The target was UPF0102 protein AUR63_03510 from Chromatiales.

Target sequence: MRRWWPVRRRPDPEPTDRRERGQQAEALALAHLERAGLTRLETNARAGRGEIDLILRDGDTLVFVEVRARKGGALVSAAESLSTRKCAKVRETAERLIARRPEWQALYCRFDVVAVTLAANRTPEIQWLPDAF

Starting nanobody (VHH): QVQLQESGGGLVQAGGSLRLSCAASGSSFSIIFNGWYRQAPGKQRELLASININGRTNYADSVKDRFTISRDNAKNTVYLQINSLKPEDTAVYYCNSLTVDEDDDMNLYWGQGTQVTVSS

In silico complex, binder last:
């Protein structure tokens, strides 16, 4: 007699690979931006329900950075993308962070995207999109 | 999905001008960012100009007095006007687009490039 099991599909992502790619991409993006002359201020800063991946300073400008990691090949691109709603959430989170930091309130603000493509046996590719949204 | 095609390159004498075009085609997308880049042989690709969803433009210091980025949203086309051309401007010129599709997913696309050659 065959037992019926209700198959409750958990939407389990490939957690270790994605988490490791995200952490690696953030480290590569940060190094790239620092090499370009930006000064790191904070990483993974939280306010309310939002999080900013990287916050840096470029002269008189506070730079909020969204880092997007991609595995080589087209299949990885479907796992994560930067939505218009996510961009609005990033702006809201940034405003909350600024409100609590008087030293940031006199700075200009900019929102950048850094796309990192990770591939086995190859140098990672980094594309910095300044003032992306 | 989305394809980008640059055009308008070619051979031009120093002091001349060209207008580069980057036409986007595909289905159900919106462009939120466009960049123009160039790459000379043996050099890294460099960002020259950008325009974002809010119409804000940015330029590399080396070109900001000679280059102008603009956009025609009805044609899904971004332009780079390049004036007062110098032999050192000789390079392959590339465009990219950061797009949003109907599912609010963002994707980055590149064109294949157009050659600009400036003779003295």
């Amino acid at each position: 007699m065959r037992r019926w099991w209700p198959v409750r599909r958990r939407p389990d992502p490939e957690p270790t690979d994605r988490r490791e790619r995200g952490q690696q991409a953030e480290a590569l993006a940060l190094a790239h931006l620092e090499r370009a002359g930006l000064t790191r201020l904070e990483t993974n800063a939280r306010a309310g329900r939002g999080e900013i991946d990287l916050i840096l300073r470029d002269g008189d400008t506070l730079v909020f950075v969204e880092v997007r990691a991609r595995k080589g090949g087209a299949l990885v691109s479907a796992a994560e993308s930067l939505s218009t709603r996510k961009c609005a959430k990033v702006r809201e989170t940034a405003e909350r962070l600024i409100a609590r930091r008087p030293e940031w309130q006199a700075l200009y603000c900019r929102f950048d995207v850094v796309a990192v493509t990770l591939a086995a046996n190859r140098t990672p590719e980094i594309q910095w999109l300044p003032d992306a949204f | 999905q989305v394809q980008l095609q640059e055009s308008g390159g070619g051979l031009v004498q120093a002091g001349g001008s060209l207008r580069l075009s980057c036409a986007a085609s595909g289905s159900s997308f919106s462009i939120i960012f466009n960049g123009w880049y160039r790459q000379a042989p043996g050099k890294q690709r460099e960002l020259l100009a950008s325009i974002n969803i809010n119409g804000r433009t940015n330029y590399a210091d080396s070109v900001k007095d000679r280059f102008t980025i603009s956009r025609d949203n009805a044609k899904n086309t971004v332009y780079l006007q390049i004036n007062s051309l110098k032999p050192e401007d000789t390079a392959v010129y590339y465009c990219n687009s950061l797009t949003v599709d109907e599912d609010d997913d963002m994707n980055l696309y590149w064109g294949q490039g157009t050659q600009v050659t400036v003779s003295s």

All structures and binding effects here were predicted by computation, and none was measured in an experiment.

## Trial 1: Asn52

The first mutation was methionine in place of the binder's Asn52, a CDR2 residue that hydrogen-bonded to the backbone of target Asp131. Relative to the starting design, it made the predicted interaction far weaker. No reliable pose emerged, so losing that bond was only a plausible cause.

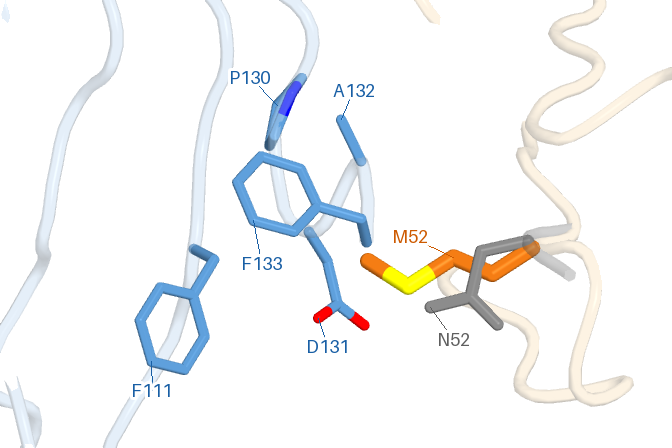
Methionine (orange) in place of Asn52 (gray), overlaid on the earlier pose near target Pro130, Asp131 and Ala132 (blue). Throughout, dashed lines are the polar contacts of just the one model drawn; only those that persist from model to model count as bonds in the text.

## Trial 2: Leu108

Next came isoleucine in place of Leu108, in CDR3, which rested against target Gln127 and Leu129. This variant probably bound more strongly, according to the model, and was carried forward. Isoleucine touched the same residues, while the binder's framework Trp110 went from packing against Gln127 to hydrogen-bonding with it. The different branching may have let that neighbor settle better.

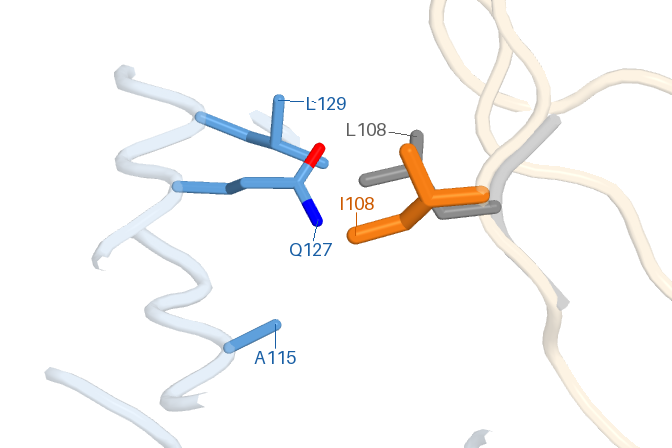
Isoleucine in place of Leu108, beside target Ala115, Gln127 and Leu129.

## Trial 3: Met106

Leucine went in place of Met106, a CDR3 residue with no stable target contact at this stage. The mutation weakened predicted binding and was dropped. The pose moved, and leucine made backbone hydrogen bonds with target Ser81 and Leu82 and touched Leu82 and Ser83, while binder Asp104 reached target Thr84. These added contacts did not explain the loss.

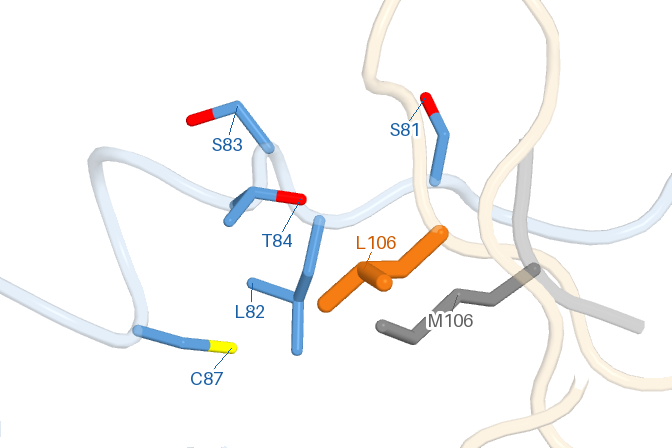
Leucine in place of Met106, with target Ser81 to Thr84 and Cys87.

## Trial 4: Asp105

Methionine went in place of Asp105, which also lacked a consistent target contact. Against the best design so far, it won on predicted binding by a wide margin and was kept.

Met105 lay against target Ser81 and Ser83, and the binder repositioned. Its Phe33 reached target Pro130, its Leu47 met target Trp128, and its Tyr37 hydrogen-bonded to the Trp128 backbone, although its Asn58 lost a bond to target Asp131. Trading an unpaired charge for a flexible nonpolar side chain probably helped the whole interface seat.

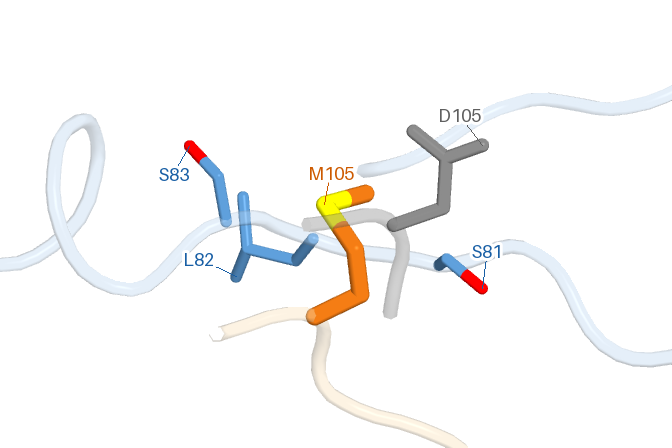
Methionine in place of Asp105, beside target Ser81, Leu82 and Ser83.

## Trial 5: Asn52

The change was threonine in place of Asn52, which by now hydrogen-bonded to both the backbone and side chain of target Asp131. The modelled hold was looser. Threonine touched Asp131 but made neither bond, suggesting that its short hydroxyl side chain could not stand in for the amide.

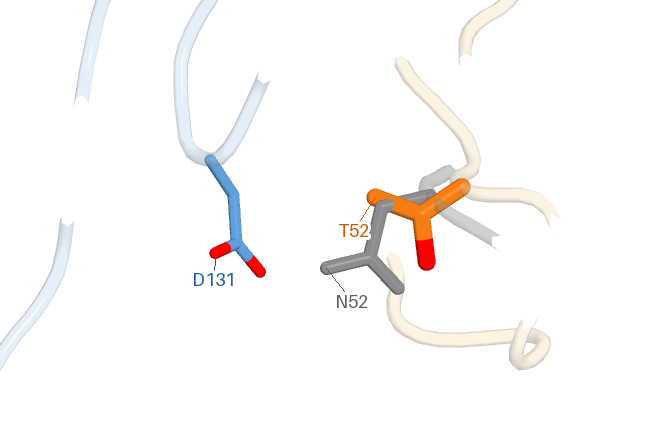
Threonine in place of Asn52, next to target Asp131.

## Trial 6: Arg56

Lysine went in place of Arg56, the CDR2 residue that formed a salt bridge with target Asp131. Relative to the best design so far, this made the computed interaction weaker. The bridge survived, so charge alone seemed insufficient. Arginine's flat guanidinium group may have matched the carboxylate better.

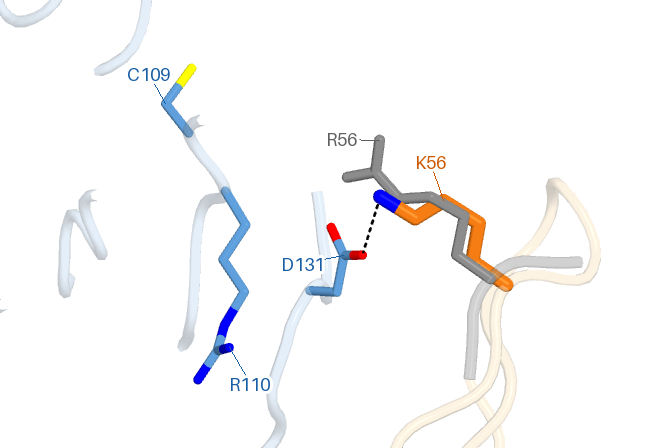
Lysine in place of Arg56, with target Cys109, Arg110 and Asp131.

## Trial 7: Ile108

This trial put phenylalanine in place of Ile108, which leaned on target Leu129. The variant was expected to bind less strongly. The ring kept that contact and added target Val113, but perhaps was too bulky to fit comfortably.

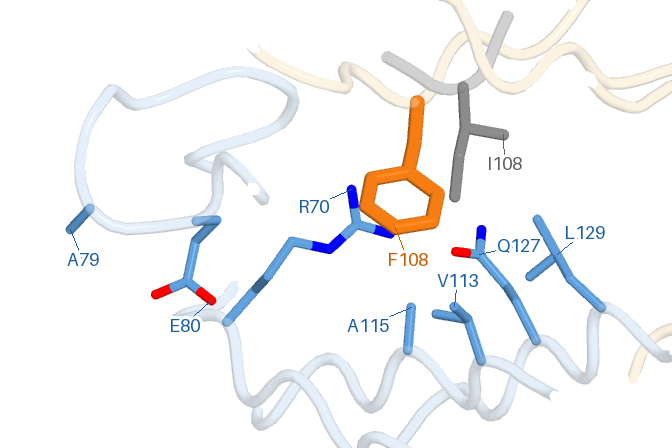
Phenylalanine in place of Ile108, near target Val113, Ala115, Gln127 and Leu129.

## Trial 8: Met105

Serine went in place of Met105, which packed against target Ser81 and Ser83. The mutation weakened modelled binding. Serine only grazed Ser81 and Leu82, and binder Tyr37 and Leu47 let go of target Trp128. Binder Asn52 also lost one hydrogen bond, while Asn58 and Asp104 each gained one. Methionine's benefit therefore seemed to involve its packing, beyond simply removing a charge.

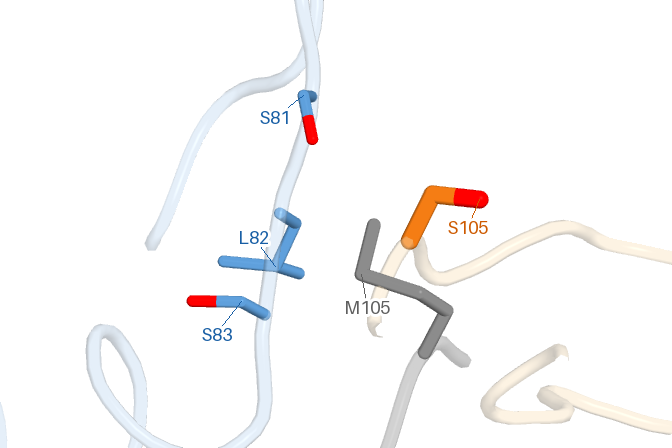
Serine in place of Met105, beside target Ser81, Leu82 and Ser83.

## Trial 9: Met106

Tyrosine went in place of Met106, which now touched target Leu82 and Cys87 and shared a backbone hydrogen bond with Leu82. Against the best design so far, it lost heavily on predicted binding. Tyrosine kept those contacts and added target Thr84, but the binder shifted, possibly to accommodate the rigid ring.

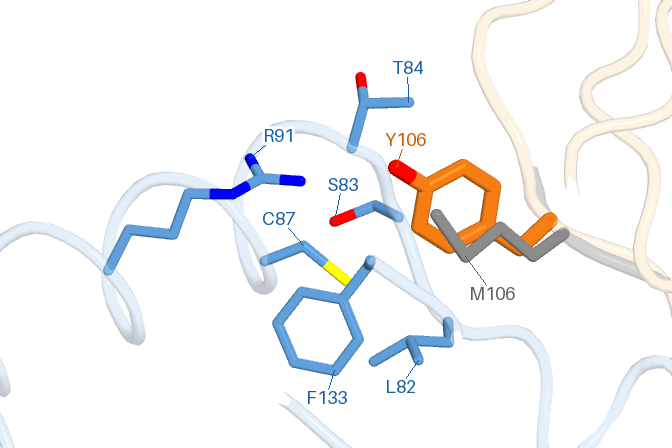
Tyrosine in place of Met106, near target Leu82, Thr84 and Cys87.

## Trial 10: Met106

The change was histidine in place of Met106, again starting from its contacts with target Leu82 and Cys87. The computed hold was much looser. Histidine retained both, touched target Thr84 and added hydrogen bonds to Ser81 and Leu82. The contacts gave no clear reason, though burying a polar ring may have been costly.

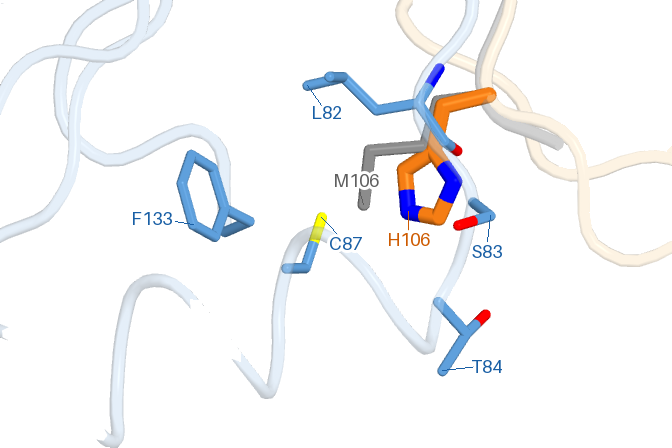
Histidine in place of Met106, near target Leu82, Thr84 and Cys87.

## Trial 11: Met106

Glycine in place of Met106 removed the side chain lying against target Leu82 and Cys87. Relative to the best design so far, this made the predicted interaction weaker. Only the backbone bond to Leu82 remained. The penalty was smaller than with either ring, suggesting that an ill-fitting side chain cost more than a missing one.

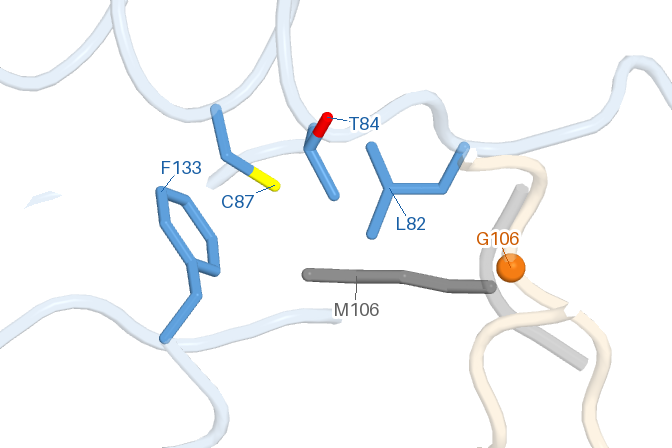
Glycine in place of Met106, with target Leu82, Thr84, Cys87 and Phe133.

## Trial 12: Val100

Phenylalanine went in place of Val100, a CDR3 residue that just brushed target Thr84. The variant was predicted to bind far less strongly. The ring packed against target Ser83 and Thr84, and the pose changed. Binder Met105 reached target Ala78 and binder Asn58 bonded to target Asp131, but Asn52 lost one bond there, and the Tyr37 and Leu47 contacts with target Trp128 disappeared. The extra bulk probably levered the binder out of position.

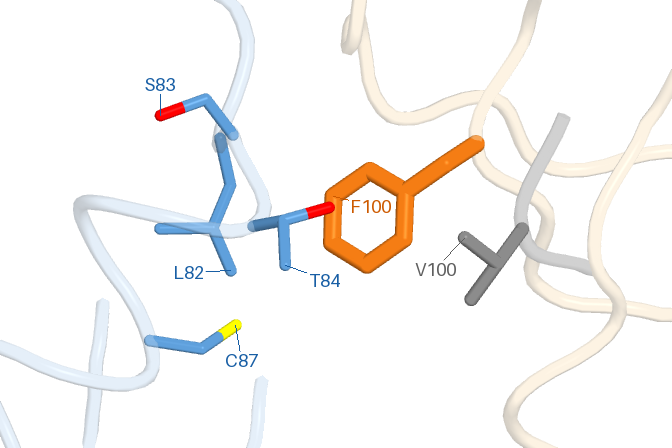
Phenylalanine in place of Val100, near target Leu82, Ser83, Thr84 and Cys87.

## Trial 13: Phe33

Leucine went in place of Phe33, the CDR1 residue covering target Leu129, Pro130 and Ala132. The mutation weakened computed binding. Leucine missed Pro130, and binder Asn52 lost its bond to the backbone of target Asp131. The broad ring apparently both spanned this patch and supported the nearby polar contact.

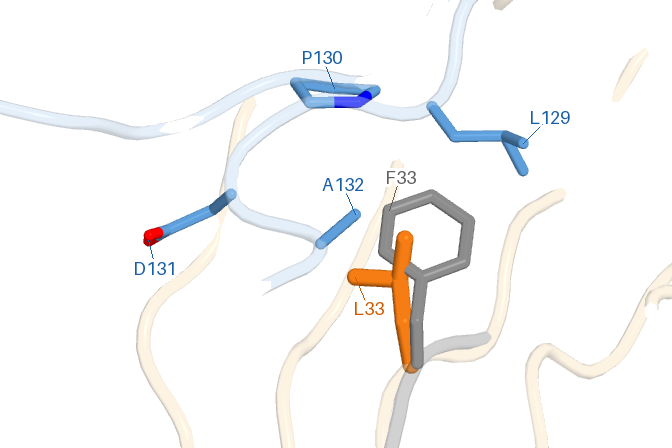
Leucine in place of Phe33, beside target Leu129 to Ala132.

## Trial 14: Met106

Leucine in place of Met106 came up again, now with Met105 next door and the old side chain touching target Leu82 and Cys87. Against the best design so far, it won on predicted binding and was kept. Leucine preserved the backbone bond to Leu82 and packed along target Leu82, Ser83 and Thr84. The same mutation had lost in trial 3, and the backgrounds differed only at position 105, so Met105 probably placed the loop where leucine could fit.

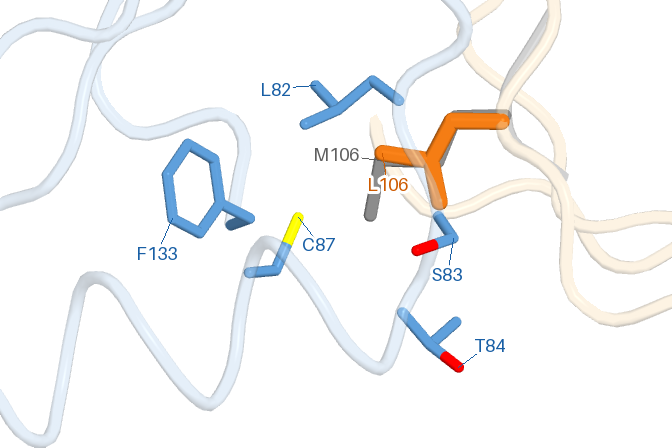
Leucine in place of Met106, with target Leu82 to Thr84, Cys87 and Phe133.

## Trial 15: Asp104

The change was asparagine in place of Asp104, which touched target Thr84 and shared a backbone hydrogen bond with it. The modelled hold was about the same, and aspartate stayed. Both contacts persisted, suggesting that the charge mattered little here.

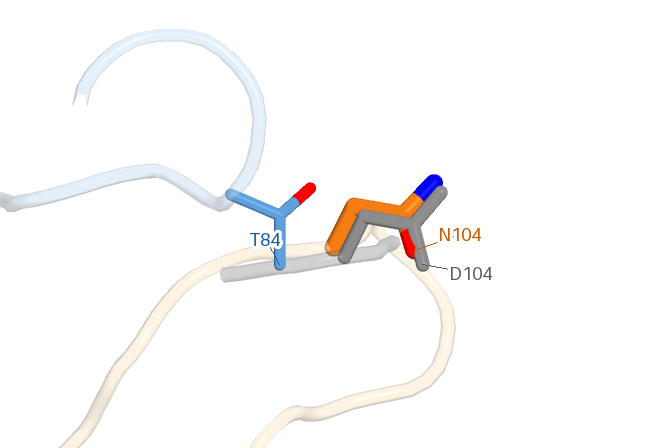
Asparagine in place of Asp104, next to target Thr84.

## Trial 16: Leu98

Histidine went in place of Leu98, a CDR3 residue nestled against target Leu129 and Ala132. Relative to the best design so far, it made the predicted interaction far weaker. The model gave no dependable pose, but a polar ring plausibly suited this nonpolar patch poorly.

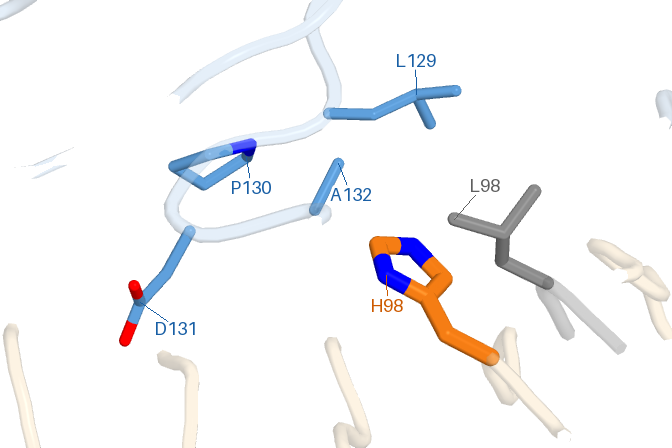
Histidine in place of Leu98, with target Leu129 to Ala132.

## What the predictions favored

The best design overall came from trial 14 and carried Met105, Leu106 and Ile108. Its interface was modelled with confidence, and it was predicted to bind far better than the start.

Final sequence: QVQLQESGGGLVQAGGSLRLSCAASGSSFSIIFNGWYRQAPGKQRELLASININGRTNYADSVKDRFTISRDNAKNTVYLQINSLKPEDTAVYYCNSLTVDEDDMLNIYWGQGTQVTVSS

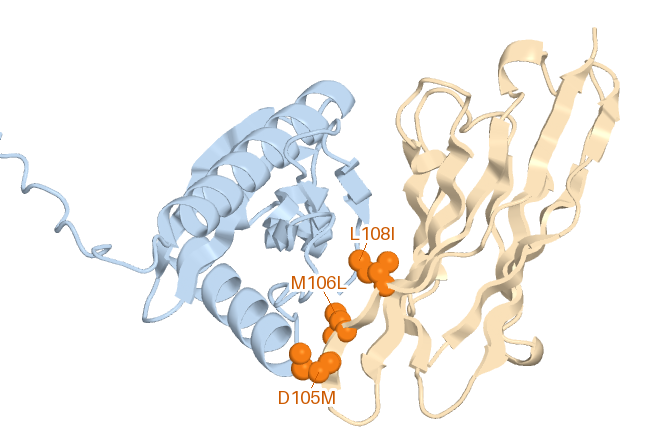
The final complex, with the target pale blue, the binder pale orange and the mutated side chains as orange spheres.

Around target Leu129 and Ala132, the predictions favored closely fitted nonpolar binder residues: aromatic Phe33, aliphatic Leu98 and branched Ile108. At target Asp131 they preferred the binder's Asn52 amide and Arg56 guanidinium. Framework Tyr37, Leu47 and Trp110 contacted target Trp128 or Gln127, though none was mutated.

Along target Ser81 to Thr84, they favored methionine at binder position 105 and, only with it, leucine at 106, with backbone hydrogen bonds from 104 and 106. They argued against rings at 98, 100, 106 and 108, against shrinking 33 or cutting 105 and 106 down to tiny residues, and against even conservative swaps opposite Asp131.